# A nanobody against ParB: review of interface variants

The starting design is a nanobody (VHH) that sits against a helical patch and adjoining loop on the chromosome partitioning protein ParB from Alphaproteobacteria.

Target sequence: MRIIDVPLNKIYVPTGKRKTLEPDKVETLAEDILENGLQVPIYVRLGKDRYVLVDGLHRVEAMKMLGEDMIEAKVVQAQKH

Starting design: EVQLVESGGGLVQPGGSLTLSCAASGSLSDFGKVAWYRQAPGKKRELVAGIIPLDSTIYADSVKGRFTISRDNAKNSVYLQMNSLRAEDTAVYYCAVFPRGSLRDPHWGQGTLVTVSS

Here is the predicted structure of the unmutated complex.
């Protein structure tokens, strides 16, 4: 499964996943990404006219904090978790 | 196509201060992120400080409270104020600016050497 660049504004985060957001982890990860780059792509599935986040909530939020428009992602089947 | 020139490095005693400057040949307002990195001999390059969107700042734990990053868009310059310098701060310091949406392809300066003798 190939890695693609997806627009951050096209990624839907399911409501349950949003509850797991830890701001300190986002900040630490943003620092690591600025230093070392994004090392692991996020996982998404295809939805209608957008992508649905399967895994990588903190990476998505860190890239937003860094002011990026795009993020590397792998498209997977539903039920990745 | 932006050129960055660092200056202000030199030899300083432990506990001393230096101000590093990074002059850009183009407009800094086009870059959403600016940062200072350093590389000591035999070590990988590490982040020292950064300014990210909404003027938020990031500092490596090793420099928090001692270093301050700033930018002056009118002068197209980025600064690093370094206080309470230690021997472990000895490194070549690099300025980097990041085009919007291009985290993997920053523009780098050529570096300025800071030596803290102890």
């Amino acid at each position: 499964m190939r890695i693609i660049d997806v627009p951050l504004n096209k990624i839907y985060v399911p409501t349950g996943k949003r509850k797991t957001l830890e701001p300190d982890k986002v900040e630490t990860l943003a620092e690591d990404i600025l230093e070392n780059g994004l090392q692991v792509p996020i996982y998404v599935r295809l939805g209608k006219d957008r992508y649905v986040l399967v895994d990588g909530l903190h990476r998505v939020e860190a890239m937003k904090m860094l002011g990026e428009d795009m993020i590397e992602a792998k498209v997977v089947q539903a039920q990745k978790h | 196509e932006v050129q960055l020139v660092e200056s202000g490095g030199g030899l300083v005693q432990p506990g001393g201060s230096l101000t590093l400057s990074c002059a850009a040949s183009g407009s800094l307002s086009d870059f959403g992120k600016v940062a200072w990195y350093r590389q000591a001999p035999g070590k990988k390059r590490e982040l020292v400080a950064g300014i990210i969107p909404l003027d938020s700042t990031i500092y490596a734990d090793s420099v928090k409270g001692r270093f301050t990053i700033s930018r002056d868009n009118a002068k197209n310059s980025v600064y690093l104020q370094m206080n309470s310098l230690r021997a472990e701060d000895t490194a070549v310091y690099y300025c980097a600016v990041f085009p919007r949406g291009s985290l993997r392809d920053p523009h780098w300066g050529q570096g300025t050497l800071v030596t803290v003798s102890s």

All structures and binding outcomes here come from computation, and none has been measured. Numbering is sequential along each chain and follows no antibody scheme.

The site combines hydrophobic side chains with many acidic ones. From CDR3, Phe98 rests on target Leu34, Leu103 lies against Ile33, Met63 and Glu68, and Arg104 pairs with Asp5 and Glu72. Lys33 in CDR1 holds target Leu66 and Glu68, while CDR2 covers Glu31 and Met65 through Gly67. In the framework, Tyr37 and Leu47 engage the target at Leu34 and Glu35, and Glu46 sits close to the like charge of that same glutamate.

## 1. Arginine in place of Ser102

Ser102, in CDR3, only grazes target Glu68. With arginine there, predicted affinity falls, and the start remains the working design. The variant cannot be placed reliably, so contacts do not explain why a positive charge fares poorly beside this acidic loop.

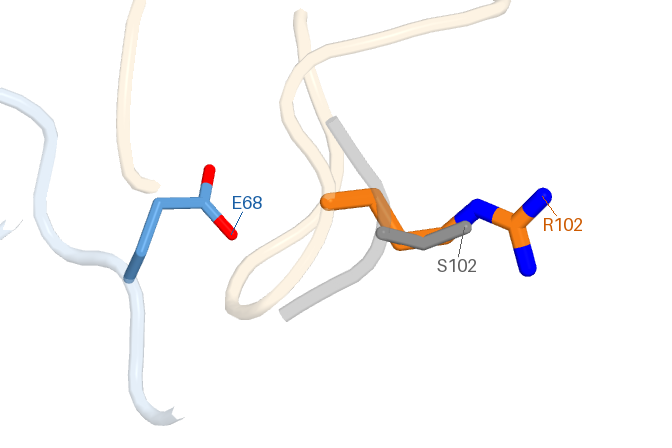
Arginine in place of Ser102 near target Glu68, with the old side chain gray, the new one orange and target residues blue. The close-ups each come from a single predicted structure, whose polar contacts are dashed; the text follows the consensus of the predictions, so the two can differ.

## 2. Serine in place of Arg100

Arg100, also in CDR3, makes marginal contact with target Asp69. The serine variant is about level by the score and is not kept. Serine brushes Asp69 just as lightly, which suggests that the arginine's charge contributes little.

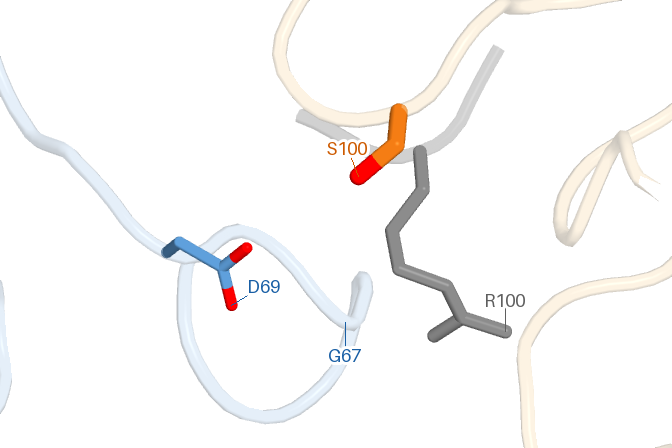
Serine in place of Arg100, with target Gly67 and Asp69.

## 3. Tyrosine in place of both Phe98 and Leu103

Phe98 rests on target Leu34, while Leu103 contacts target Ile33, Met63 and Glu68. The double mutation is inferior by the score and yields no dependable pose. Added hydroxyls or extra bulk may suit this hydrophobic patch poorly, but neither mutation can be blamed alone.

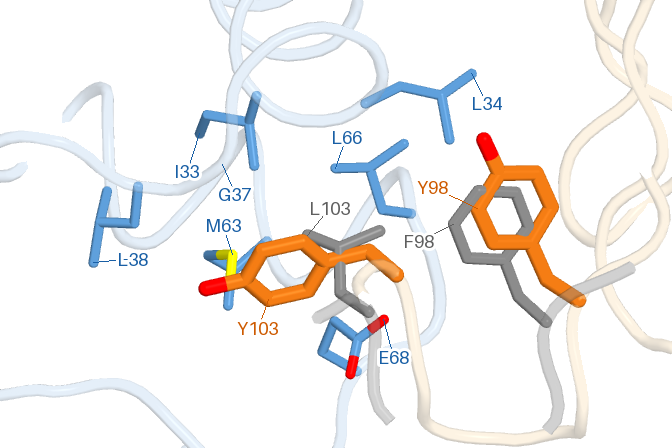
Tyrosines in place of Phe98 and Leu103, with target residues including Ile33, Leu34, Met63 and Leu66.

## 4. Glutamate in place of Leu103

Besides its hydrophobic packing, Leu103 hydrogen-bonds through its backbone to target Glu68. With glutamate, predicted affinity falls sharply. The pose is uncertain, but the mutation would put a charge against nonpolar side chains and beside another acid, both probably costly.

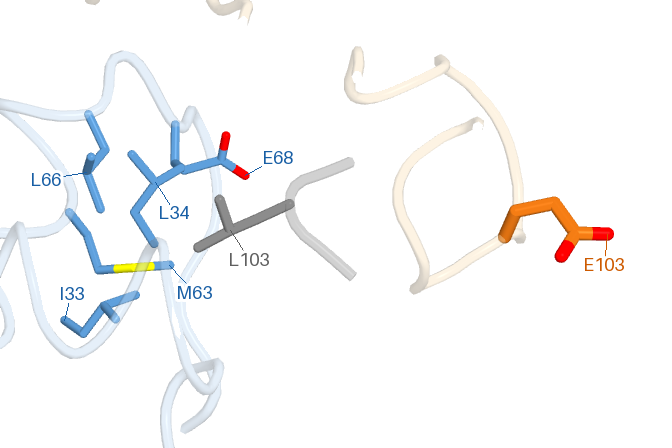
Glutamate in place of Leu103, overlaid on the earlier design's pose, with target Ile33, Leu34, Met63, Leu66 and Glu68.

## 5. Arginine in place of Leu103

The same leucine, lying against target Ile33, Met63 and Glu68, now gives way to a positive side chain. This variant is far inferior by the score, again without a trustworthy pose. Since both charges fare badly, the position seems to need hydrophobic packing despite its acidic surroundings.

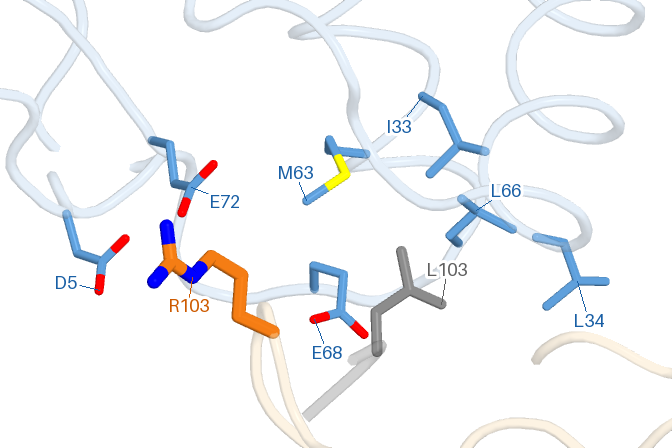
Arginine in place of Leu103, overlaid on the earlier design's pose, with target residues including Ile33, Met63, Glu68 and Glu72.

## 6. Glutamate in place of Lys33, leucine in place of Ile52

Lys33 forms a salt bridge with target Glu68, leans on Leu66 and hydrogen-bonds to that leucine's backbone. Binder Ile52 contacts target Met65. Predicted affinity falls steeply for the pair, and no reliable pose emerges. Reversing the charge beside Glu68 is a plausible cause, though the mutations are not tested separately.

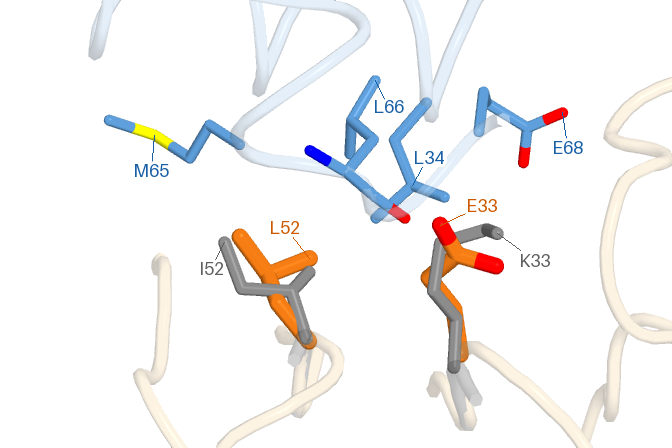
Glutamate in place of Lys33 and leucine in place of Ile52, with target Leu34, Met65, Leu66 and Glu68.

## 7. Arginine in place of Ser56

Ser56, in CDR2, has no consistent contact with the target. With arginine, predicted affinity rises, and this variant becomes the working design. Arg56 forms a salt bridge with target Glu27 and lies against Met65. Its length probably lets it serve both, offering a charged tip to the acid and an aliphatic stem to the methionine.

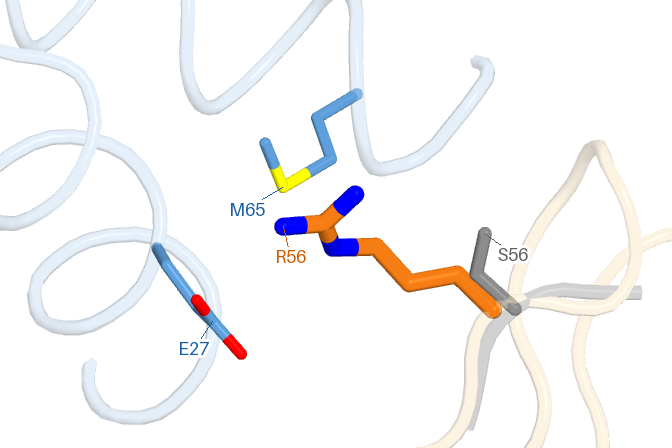
Arginine in place of Ser56, with target Glu27 and Met65.

## 8. Methionine in place of Leu103

In the working design, Leu103 contacts target Met63 and Glu68. The methionine variant is superior by the score, so Met103 is carried forward with Arg56.

Met103 fits against target Ile33, Leu34 and Glu68, with a backbone hydrogen bond to the last. Elsewhere, binder Lys33 reaches target Leu34, binder Gly101 gains a backbone-to-backbone hydrogen bond with target Asp69, and binder Asp61 comes near the like charge of target Glu31. A flexible, unbranched side chain likely follows this surface better while keeping it nonpolar.

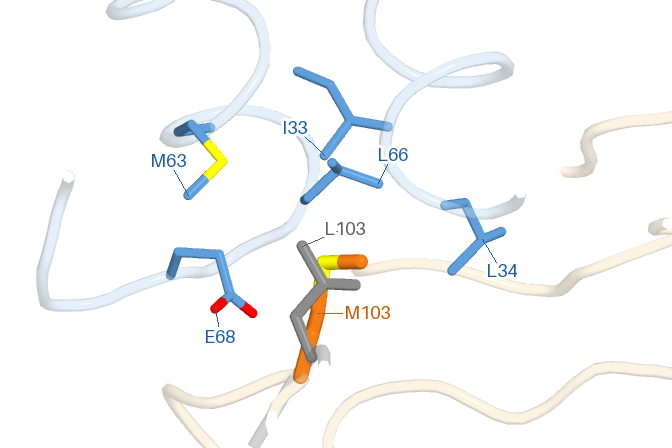
Methionine in place of Leu103, with target Ile33, Leu34, Met63, Leu66 and Glu68.

## 9. Arginine in place of Ser102, beside Met103

With Arg56 and Met103 present, Ser102 still only skims target Glu68. The arginine variant is inferior by the score and is set aside. Arg102 makes the same faint contact and no salt bridge, so its charge apparently finds no partner. Binder Asp61 is no longer close to target Glu31, which does not explain a loss.

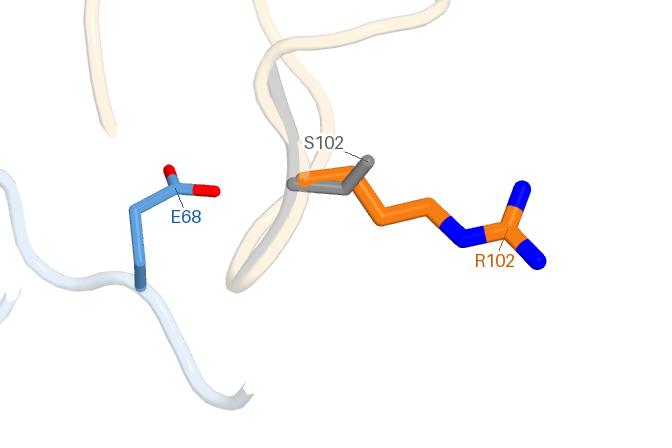
Arginine in place of Ser102, with target Glu68.

## 10. Tryptophan in place of Arg56, arginine in place of Gly101

In the current model, Arg56 lies on target Met65, and Gly101 shares a backbone hydrogen bond with target Asp69. Changing both makes predicted affinity fall a long way and leaves the pose unresolved. A rigid ring may fit poorly at 56, or CDR3 may miss glycine's flexibility; this variant cannot distinguish the two.

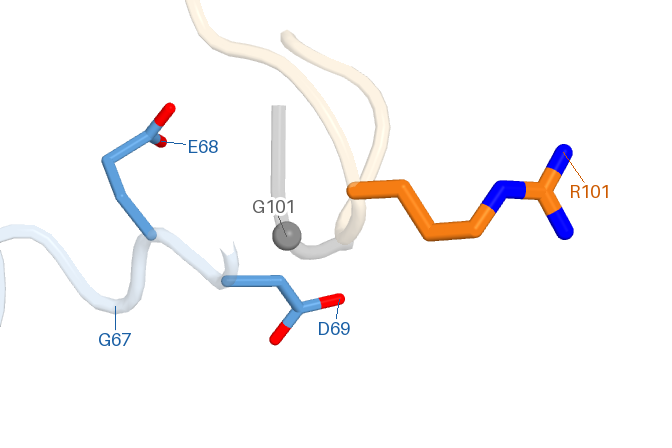
Arginine in place of Gly101, overlaid on the earlier design's pose, with target Gly67, Glu68 and Asp69.

## 11. Aspartate in place of Gly32, arginine in place of Ser102

Gly32, in CDR1, has no stable target contact, and Ser102 lightly touches target Glu68. The pair is superior by the score, and both mutations join the working design.

Asp32 grazes target Leu66 and Gly67, and Arg102 hydrogen-bonds through its backbone to Glu68. The contacts that binder Lys33, Asp61 and Gly101 acquire in variant 8 disappear. Because Arg102 alone is inferior on the same background, Asp32 makes the difference here, although whether it helps without the arginine is untested. Its sparse contacts explain little, and an effect on loop shape is one possibility.

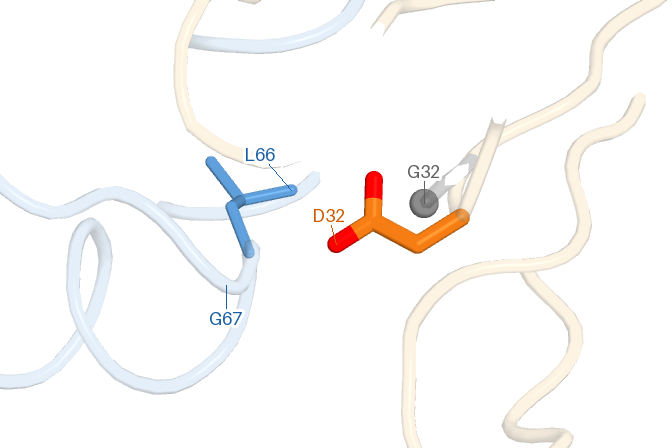
Aspartate in place of Gly32, with target Leu66 and Gly67.

## 12. Leucine in place of Pro53

Pro53, in CDR2, sits against target Leu66. With leucine, predicted affinity falls markedly. Leu53 touches more of the target, spanning Met65, Leu66 and Gly67, so lost contact is not the explanation. Proline may instead matter by holding the loop in a suitable shape.

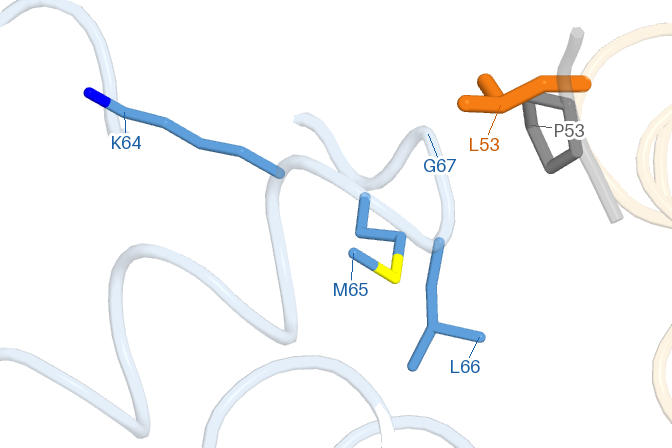
Leucine in place of Pro53, with target Lys64, Met65, Leu66 and Gly67.

## 13. Lysine in place of Ile58

Ile58, further along CDR2, rests against target Glu31. The lysine variant is far inferior by the score and has no well-defined pose. The isoleucine probably supplies nonpolar packing along the glutamate's stem, which an opposite charge does not replace.

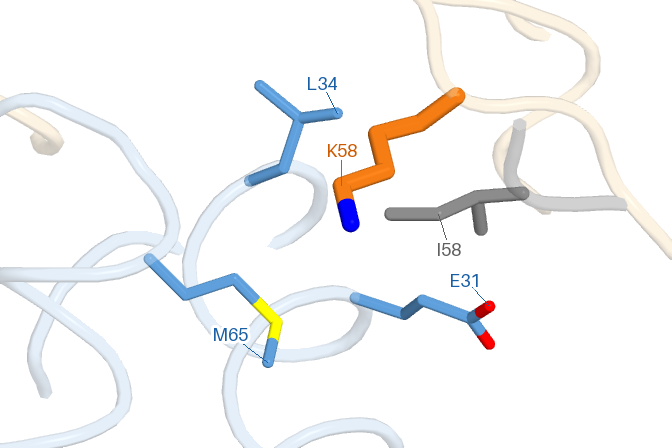
Lysine in place of Ile58, with target Glu31, Leu34 and Met65.

## 14. Arginine in place of Met103

Met103 now contacts target Ile33, Leu34, Met63, Leu66 and Glu68, keeping its backbone hydrogen bond to Glu68. Predicted affinity falls heavily with arginine. Arg103 forms a salt bridge with target Glu72 but gives up all of the methionine's contacts. The ion pair appears a poor exchange for that packing, in line with variant 5.

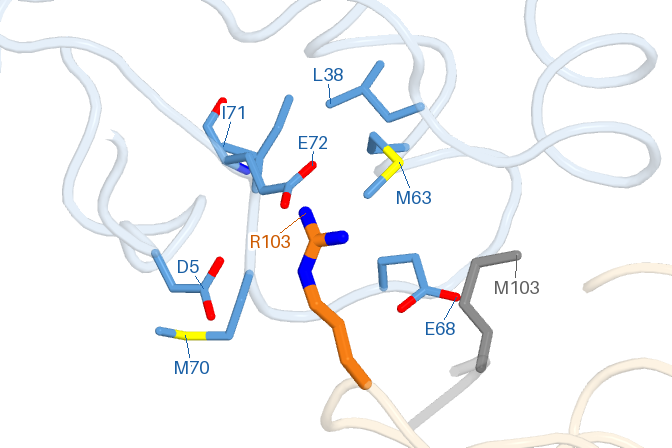
Arginine in place of Met103, with the old binder overlaid on the new pose and target residues including Asp5, Met63, Glu68 and Glu72.

## 15. Leucine in place of Ile58

Here Ile58, the neighbor of target Glu31, is exchanged for its isomer. Predicted affinity is essentially unchanged, and the working design keeps isoleucine. Leu58 retains the Glu31 contact and also reaches target Glu27. Taken with the lysine result, this suggests that nonpolar character matters more than branching here.

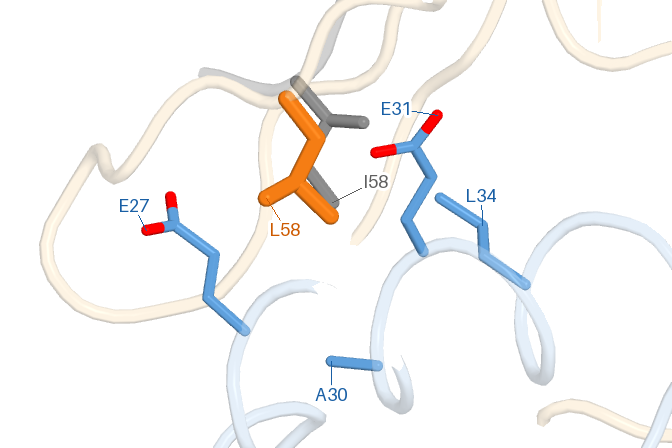
Leucine in place of Ile58, with target Glu27, Ala30, Glu31 and Leu34.

## 16. Valine in place of Met103

Met103 spans target Ile33, Leu34, Met63, Leu66 and Glu68. By the score, the valine variant is far inferior. Val103 keeps Ile33, Leu34 and Glu68, including the backbone hydrogen bond, but loses Met63 and Leu66. Hydrophobicity alone seems insufficient, since valine is probably too short to bridge the patch.

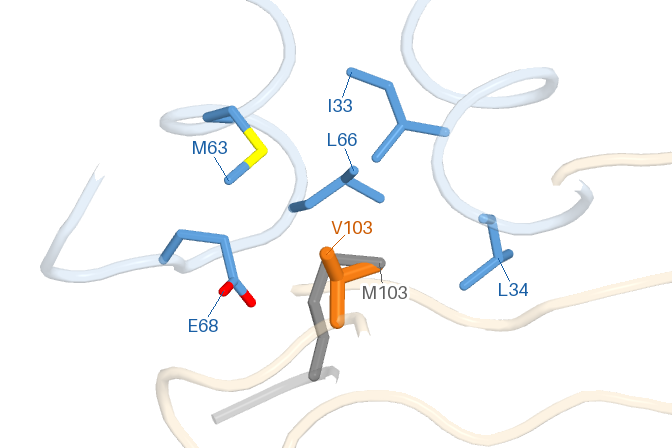
Valine in place of Met103, with target Ile33, Leu34, Met63, Leu66 and Glu68.

## 17. Serine in place of Arg104

Arg104 makes salt bridges with Asp5 and Glu72, both on target strands. With serine, predicted affinity falls. Ser104 has no lasting target contact, so the missing ion pairs are the likely cause. The same substitution makes little difference at binder Arg100, which has no such partners.

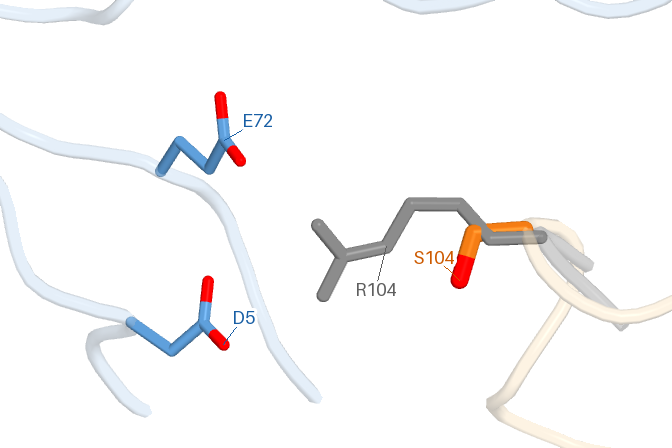
Serine in place of Arg104, with target Asp5 and Glu72.

## 18. Arginine in place of Gly101

Gly101 now only brushes target Gly67, Glu68 and Asp69. The arginine variant is comparable by the score and is not carried forward. Arg101 gains a backbone hydrogen bond to Glu68, plus packing and a salt bridge with Asp69. The cost of ordering and desolvating a long side chain may offset these gains. This tolerance hints that Trp56 drives the loss in variant 10, although the backgrounds differ.

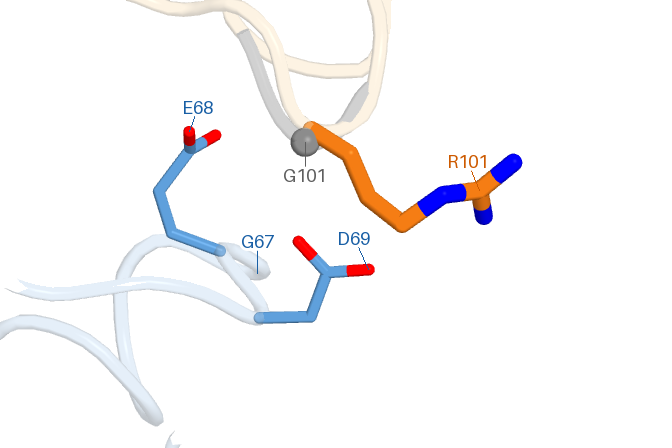
Arginine in place of Gly101, with target Gly67, Glu68 and Asp69.

## 19. Leucine in place of Ile52, serine in place of Tyr59

Ile52 lies against target Met65 and Leu66, while Tyr59 scarcely reaches target Glu31. The double mutation is inferior by the score and is dropped. Both positions keep their contacts, while binder Leu47 gains target Glu31 and binder Ile58 gains target Glu27. The contacts do not account for the loss, and neither mutation is isolated.

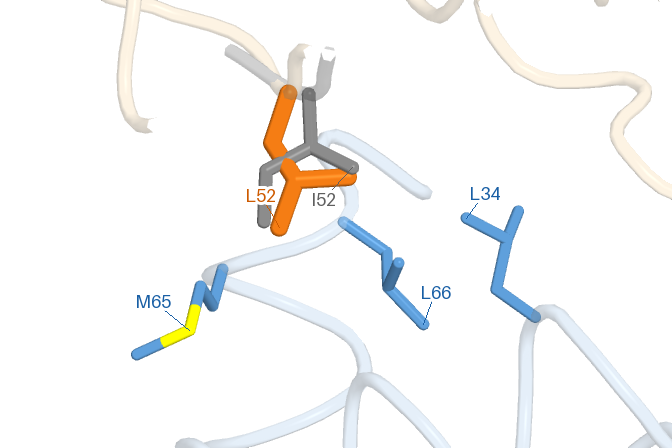
Leucine in place of Ile52, with target Leu34, Met65 and Leu66.

## The best design

The best design is variant 11, which carries Asp32, Arg56, Arg102 and Met103. It is far superior to the start by the score, and its interface is predicted with confidence.

Final sequence: EVQLVESGGGLVQPGGSLTLSCAASGSLSDFDKVAWYRQAPGKKRELVAGIIPLDRTIYADSVKGRFTISRDNAKNSVYLQMNSLRAEDTAVYYCAVFPRGRMRDPHWGQGTLVTVSS

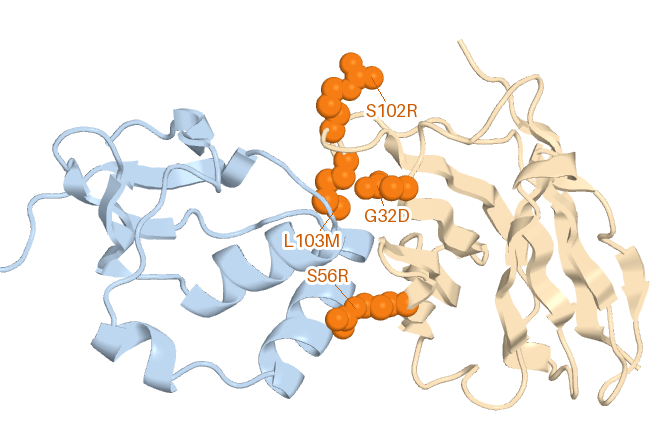
The final complex, with the target pale blue, the binder pale orange and side chains that differ from the start as orange spheres.

## What this target wants from a binder

The predictions favor a long, flexible, nonpolar side chain at binder position 103, covering target Ile33, Leu34, Met63 and Leu66. Methionine does best of those tried, followed by leucine. Around it, the best design retains Phe98, Tyr37 and Leu47 at target Leu34, and Ile52 at target Met65 and Leu66. CDR2 fares best with proline at 53 and an aliphatic residue at 58.

Positive charge is favored at particular places: Arg56 reaching target Glu27, Arg104 pairing with target Asp5 and Glu72, and probably Lys33 beside target Glu68. Arg102 is supported only in combination with Asp32.

The predictions argue against a charged or short side chain at 103, lysine at 58, leucine at 53 and removal of the arginine at 104. A nearby target acid is not sufficient reason to add a positive residue, especially where that residue would replace hydrophobic packing.